The target is an SCP2 domain-containing protein from Gammaproteobacteria.

Target sequence: MKFWFLLLILGWRMRWLANHNDAFKEKLEEKDTVLQFRTESAKVARYYIIRDQKVKPCAGLHPKPNMCMSFKDAEYAYRTIMNASKDKMAFMKGMGSKEIVVTGEAQEMMWFMSLIKFFPPKKKKK

Starting binder sequence: FSEMLKKIGLALALALYVYNVNRVKAEGATKESAEILQGMHNITREAAEDQGDKDALEILESQQ

Structure prediction before any mutation:
Amino acid sequence: MKFWFLLLILGWRMRWLANHNDAFKEKLEEKDTVLQFRTESAKVARYYIIRDQKVKPCAGLHPKPNMCMSFKDAEYAYRTIMNASKDKMAFMKGMGSKEIVVTGEAQEMMWFMSLIKFFPPKKKKK
Amino acid sequence: FSEMLKKIGLALALALYVYNVNRVKAEGATKESAEILQGMHNITREAAEDQGDKDALEILESQQ
């Protein structure tokens, strides 16, 4: 339930940024890629098609995503994401036990990481 | 929604960074993989600093 909502707002934010933020749109230049987030059972699954400098959020599983992050279940995913900084070993333990599984090319992952600075709303300037 | 977006972004950056540190440790570093890891570290540090998240910064330093 709550993990589903996180993926929903993530998709909404990226779509909005692609339409309204020139710096974010520039990061999408020449990208044609699919980002998949899911639970192991696919009870929660959303993917994001990034093409032509736009982001299209979709429900479900894409047959051939370029990057995929999978969590054991929705409750685990939500708890892990919302407490990421507070449990220093959470990702290492989750990846070691295969409760978190990641696939994709390292360059693609770094590119996606370059987008995260845009996710928070900008603060007002004086 | 502002706090959720901050947490999602930083959590995903930390996850991808930790994953790639573990991959490089297991497979051995190349010049290219070391440069990618440094880029990932810099991106994640900048995000943690912008959010004032000292716990995230501590995680990053522990991986060096």

All structures and outcomes here are computed predictions, and none has been tested by experiment.

Problem: What does F1L+L14F+A15F+L16V, at the binder's N-terminus and in helix 1, do to the starting design?

Solution: The variant ranks lower. Phe15 reaches beyond the target's Met69 and Phe91 to Phe71, Thr80, Ile81 and Ile100, but the shorter Val16 gives up target Met67, Met69 and Phe112. Leu1 loses target Phe5, and Phe14 loses target Ala84. The lost packing may outweigh the gain, though no mutation is tested alone. The starting design remains the baseline.

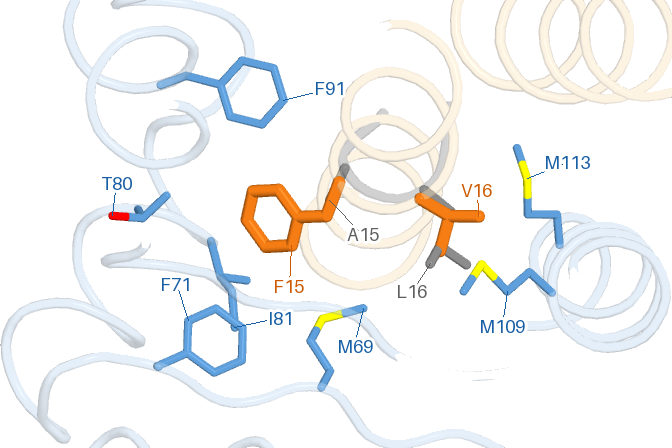
A15F and L16V near target Met69, Phe91 and Met113, with old side chains gray, new ones orange and target residues blue. In every panel, a dashed line is a polar contact in that particular model; the text goes by what most predictions agree on, which may be fewer bonds.

Problem: How does K7W, in helix 1, compare with the baseline?

Solution: It underperforms in silico. Tryptophan lies against target Met82 just as lysine does, so the large ring finds no new partner. Elsewhere, binder Ala13 and Val18 gain packing while Phe1 loses some, and the contacts offer no clear explanation.

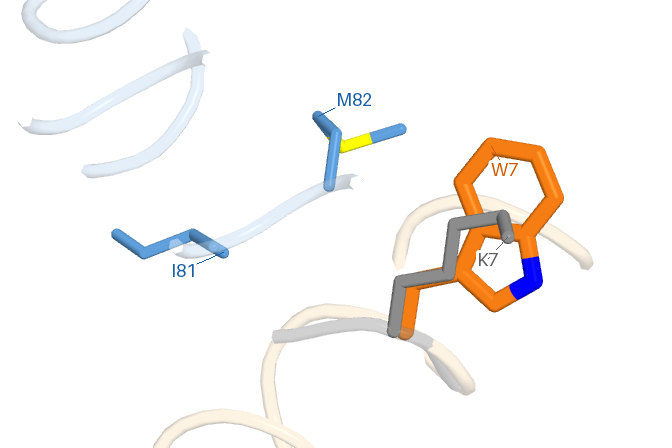
K7W beside target Ile81 and Met82.

Problem: What happens with Y17G, further along the same helix?

Solution: The predicted effect is strongly negative, and the binder can no longer be placed reliably. Its Tyr17 only grazes target Met113, so little direct contact is at stake. More likely the tyrosine supports the binder's own fold, and flexible glycine also tends to destabilize a helix.

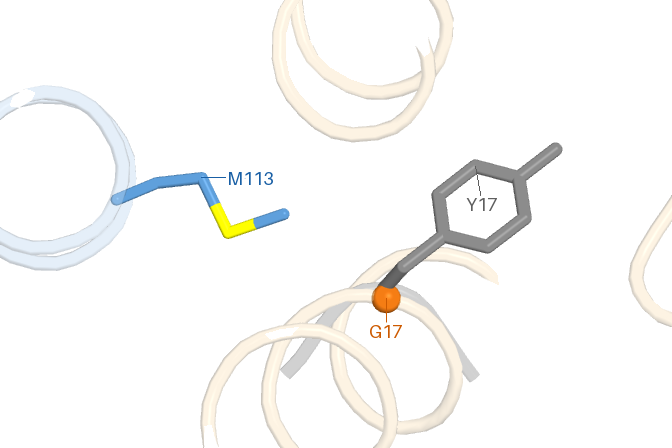
Y17G near target Met113.

Problem: How does the neighboring mutation V18W fare?

Solution: The modelled interaction gets weaker. Binder Val18 touches target Phe91, and tryptophan keeps that contact while adding target Met92 and Met95. An aromatic ring ordinarily suits such nonpolar neighbors, so the contacts do not account for the drop. Touching more of the target is no guarantee of a better design.

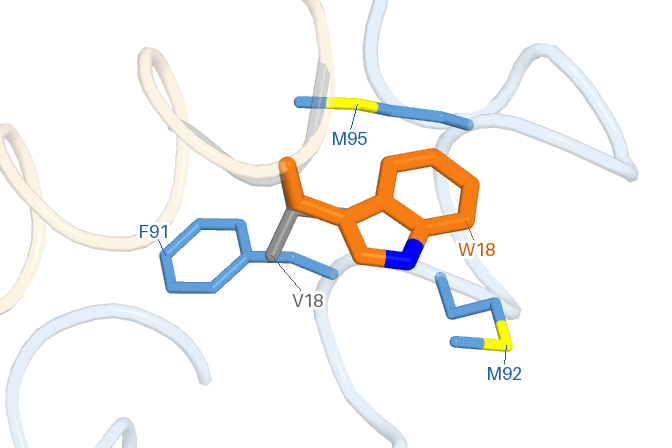
V18W with target Phe91, Met92 and Met95.

Problem: What is the effect of E58L in helix 3?

Solution: Predicted affinity is lower. Binder Glu58 rests against target Lys88 and forms a salt bridge with it, whereas the uncharged leucine makes no lasting contact. Losing that charge pair is a plausible cause.

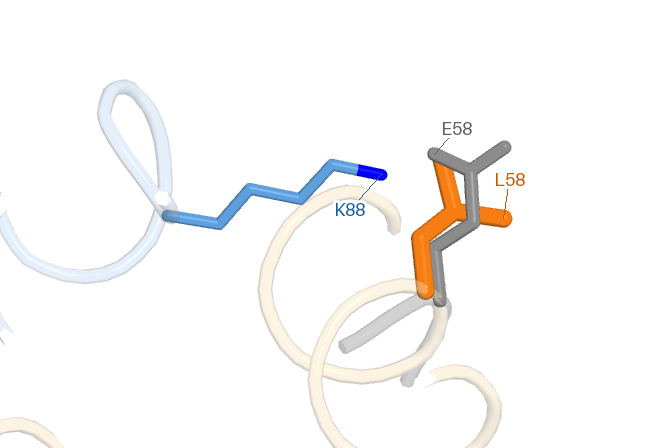
E58L near target Lys88.

Problem: Where does Q63F, near the end of helix 3, rank?

Solution: It ranks higher and becomes the baseline. Binder Gln63 hardly reaches target Met92, but phenylalanine settles against it, as does binder Val18. Aromatic rings pair well with methionine, and this apparently offsets the loss of both the salt bridge from binder Glu58 to target Lys88 and the hydrogen bond from binder Tyr19 to the target's Val102 backbone.

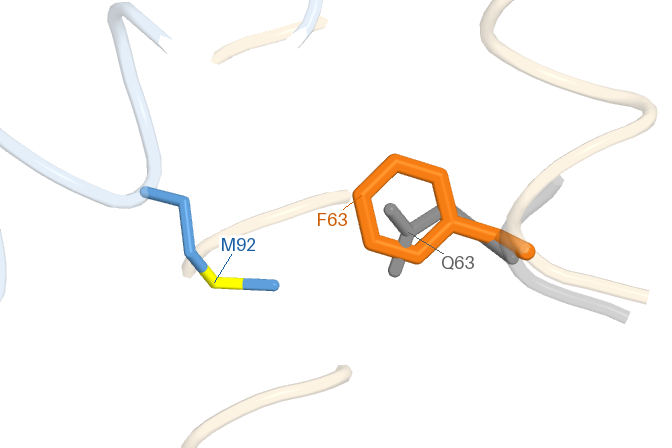
Q63F beside target Met92.

Problem: With Phe63 in place, what does F1M do at the N-terminus?

Solution: The predicted effect is positive, and the mutation is kept. In the baseline, binder Phe1 lies on target Phe5, while methionine lies on target Ile9 instead. Binder Lys7 also gains a hydrogen bond to the target's Met82 backbone. A flexible side chain may let this end of the binder settle more comfortably.

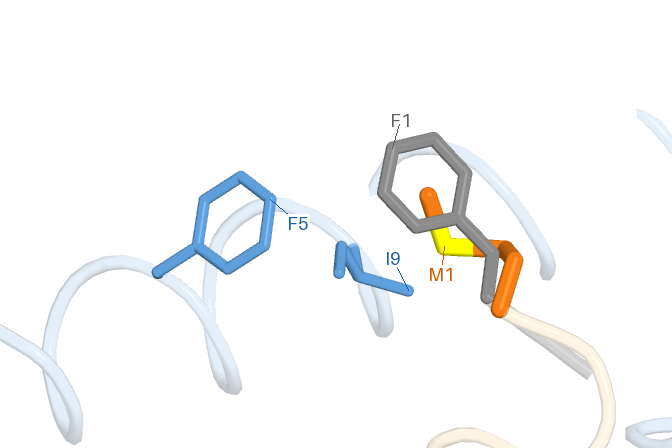
F1M with target Phe5 and Ile9.

Problem: What comes of I8Y+G9L+L16F+A56L, in helices 1 and 3?

Solution: The variant underperforms badly in silico. Tyr8 adds target Leu10 and Ile81, Leu9 presses on target Ile116 and Phe119, and Phe16 trades target Met67 for Val102. Leu56, like the alanine it replaces, only brushes target Ser85. Meanwhile binder Met4, Leu12 and Leu14 lose contacts. So much added bulk may crowd helix 1, but no single mutation can be blamed.

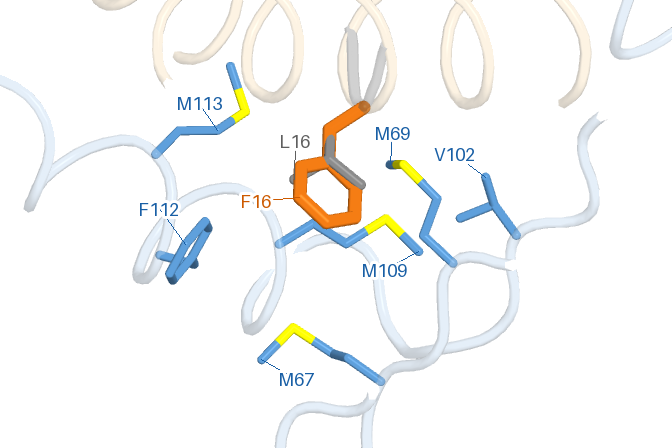
L16F among target Met67, Met69, Val102, Met109, Phe112 and Met113.

Problem: Does A11S, in helix 1, change the ranking?

Solution: The ranking is essentially unchanged, and the baseline stays. Serine keeps alanine's contact with target Ile81 and adds a hydrogen bond to its backbone. However, binder Lys7 loses its bond to the target's Met82 backbone, so gain and loss may cancel.

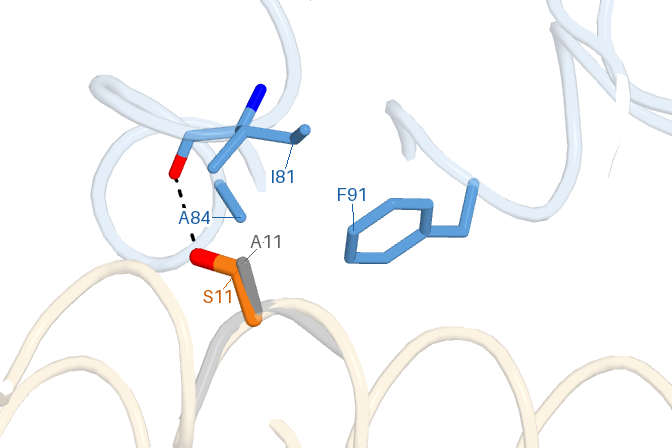
A11S near target Ile81, Ala84 and Phe91.

Problem: How does I8M+L16I+E32F+M40P, across helices 1 and 2, perform?

Solution: Predicted affinity is much lower. Met8 gains target Leu10 and Ile81, but Ile16 loses target Met67, Met69 and Met109, and Pro40 loses target Ala106 and Met109. Phe32 finds no stable partner where glutamate skims target Gln107. Proline also breaks a helix's backbone hydrogen bonding, which makes it a suspect alongside the thinner packing at position 16.

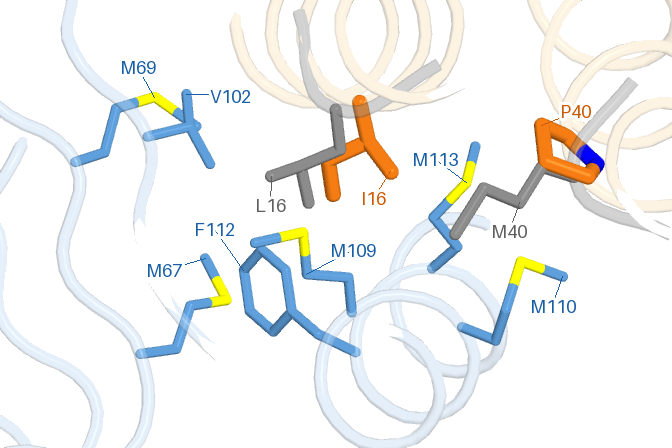
L16I and M40P with target Met67, Met69, Met109, Met110 and Met113.

Problem: What does D55E, in helix 3, contribute?

Solution: The predicted effect is about neutral, and the mutation is not kept. Glutamate carries the same charge as aspartate and rests on the same target residue, Ser85. Its extra reach finds nothing new in this pose.

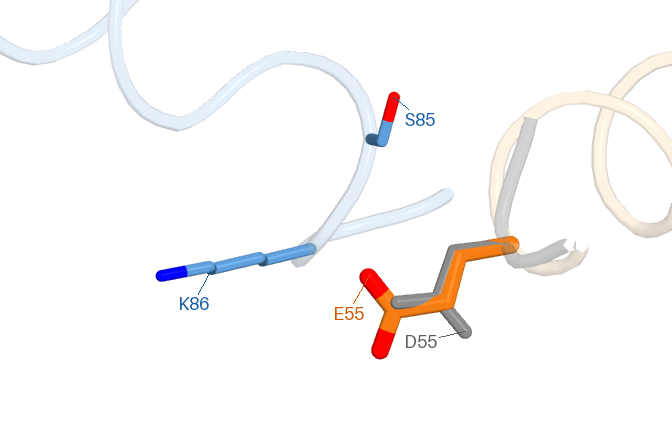
D55E beside target Ser85 and Lys86.

Problem: What happens when two earlier mutations return in A11S+A13L+Y19L+D55E?

Solution: The combination outperforms the baseline in silico, and all four mutations are carried forward. The pose shifts. Ser11 leaves target Ile81 for Ala84 and Lys88, and hydrogen bonds to the target backbone at Lys88 and Phe91. Leu13 packs against target Met113 and Ile116, which alanine scarcely reaches, while Leu19 keeps tyrosine's contacts with target Met95, Val102 and Met109. Glu55 moves from target Ser85 to a salt bridge with Lys88. Binder Met1 and Met4 let go of the target's N-terminal stretch.

A11S and D55E are each neutral alone, so their new polar contacts seem to depend on the shifted pose. The improvement can only be credited to the set.

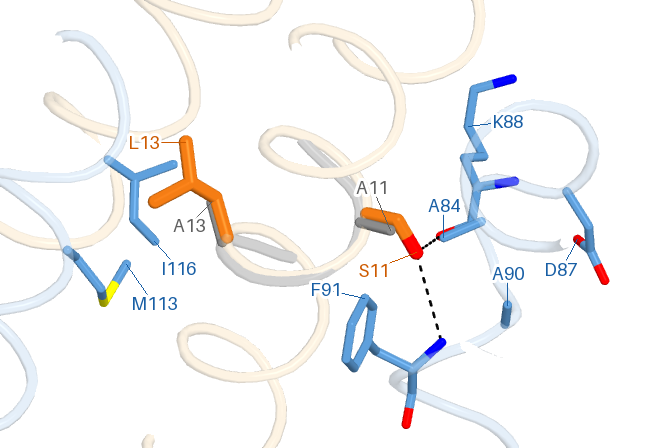
A11S and A13L with target Ala84, Lys88, Phe91, Met113 and Ile116, the old binder laid onto the new pose.

Problem: How does K7S+L19N+N20F+N22E, all in helix 1, compare with this baseline?

Solution: The modelled interaction is weaker. Asn19 retains target Met95 but loses Val102 and Met109, and a polar amide is a poor match for that hydrophobic patch. This is a likely contributor, though it is not isolated. Ser7 keeps target Ser85, Phe20 firms up a marginal contact with target Ala106, and position 22 stays clear of the target.

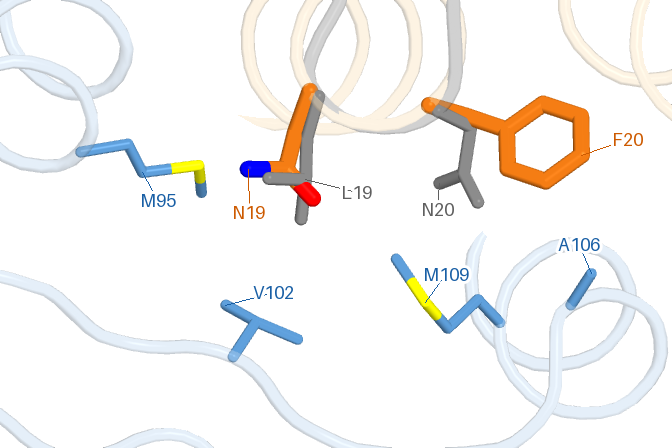
L19N and N20F near target Met95, Val102, Ala106 and Met109.

Problem: What does A29P do in the loop between helices 1 and 2?

Solution: It ranks about level with the baseline, which stays in place. Neither alanine nor proline makes steady contact with the target, and a loop can often accommodate proline's restricted backbone.

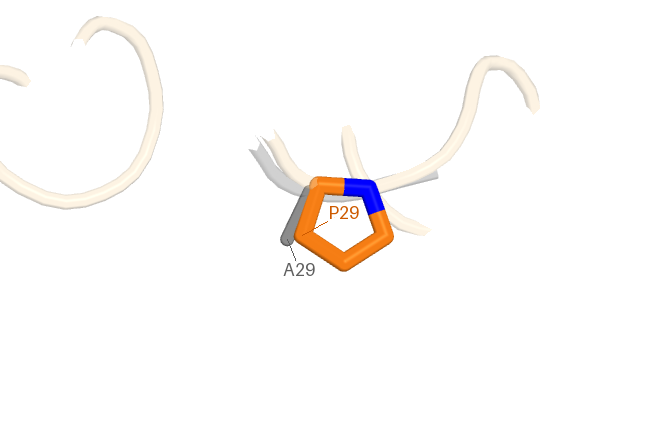
A29P, with no target residue close enough to be drawn.

Problem: What is the effect of R23Q in helix 1?

Solution: Predicted affinity hardly changes, and arginine is retained. Binder Arg23 hydrogen bonds to the target backbone at Val102 and Gly104, whereas glutamine has no lasting contact. Those bonds apparently add little, perhaps because water can satisfy the same groups.

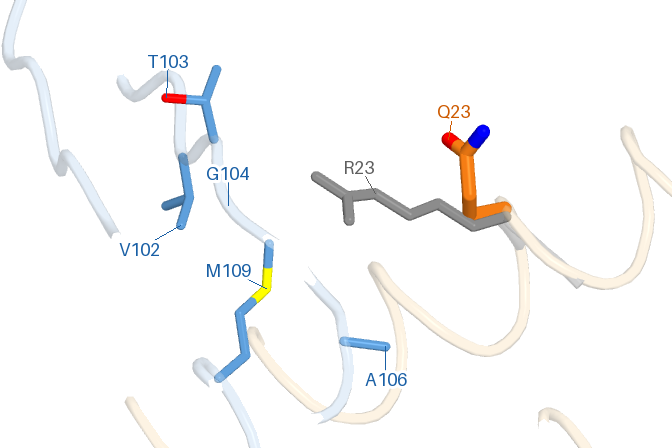
R23Q near target Val102, Thr103 and Gly104.

Problem: How does that mutation fare within L5I+Y17L+R23Q+A56Q, in helices 1 and 3?

Solution: The variant ranks far lower and has no dependable pose. In the baseline, binder Leu5 rests on target Pro120, Ala56 rests on target Lys88, and Tyr17 just touches target Met113. Since R23Q is tolerated alone, suspicion falls on the others. Y17L echoes the result with Y17G and fits a structural role for the tyrosine, but L5I and A56Q could also contribute.

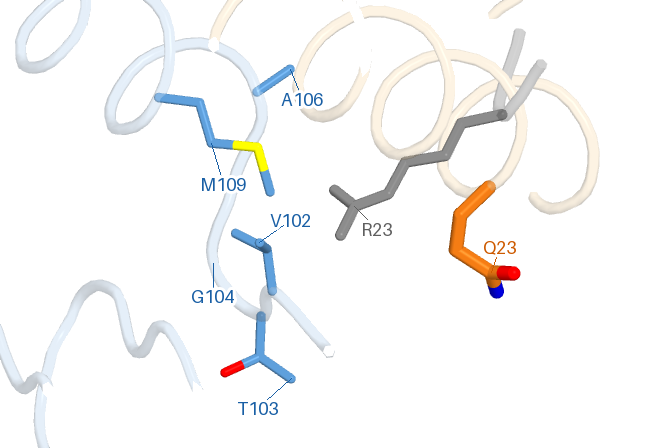
R23Q near target Val102 and Gly104, the variant laid onto the earlier design's pose.

Problem: What follows from S2T+I36K+M40Q+T44Y, in helices 1 and 2?

Solution: The predicted effect is sharply negative, and the binding pose is uncertain. In the baseline, binder Ile36 and Met40 together cover target Ala106, Gln107, Met109, Met110 and Met113, a largely nonpolar face that lysine and glutamine would suit poorly. Binder Ser2 hydrogen bonds to the target's Pro121 backbone and Thr44 grazes target Met113, so those mutations may matter too.

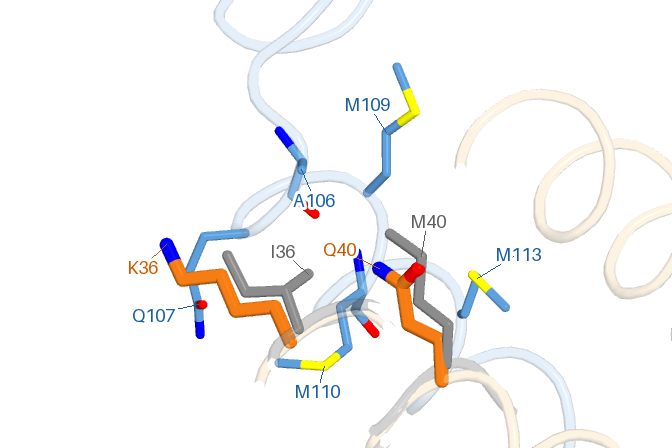
M40Q and I36K with target Ala106, Gln107, Met109, Met110 and Met113, the variant laid onto the earlier design's pose.

The best design carries F1M+A11S+A13L+Y19L+D55E+Q63F. It ranks far above the start, and its interface is predicted with confidence.

Final binder sequence: MSEMLKKIGLSLLLALYVLNVNRVKAEGATKESAEILQGMHNITREAAEDQGDKEALEILESFQ

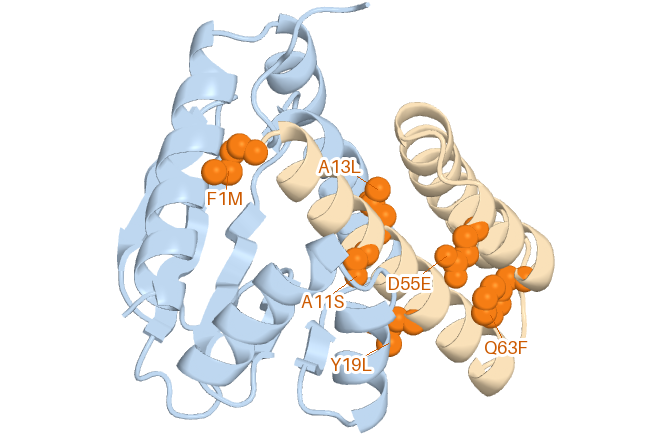
The whole final complex, with the target pale blue, the binder pale orange and side chains that differ from the start as orange spheres.

The predictions favor a binder that covers this target's methionine-rich surface with medium-sized hydrophobic side chains. In helix 1, binder Leu12, Leu13, Leu16 and Leu19, with the smaller Ala15 and Val18, cover target Phe91, Met92, Met95, Val102, Met109, Met113 and Ile116. In helix 2, binder Ile36, Met40 and Ile43 line the target helix from Ala106 to Ser114. Target Lys88 is the polar anchor, met by a small hydrogen bond donor at binder position 11 and acids at 53 and 55. Binder Met1 and Phe63 each help when introduced, although neither holds a steady contact in the final pose.

The predictions also favor keeping binder Tyr17, despite its slight contact, while positions 23 and 29 tolerate the changes tried. They argue against tryptophan at binder positions 7 and 18 and glycine at 17. More tentatively, because the evidence comes from combined mutations, they argue against replacing Leu16, crowding helix 1, putting proline in helix 2, or placing polar side chains at 19, 36 and 40.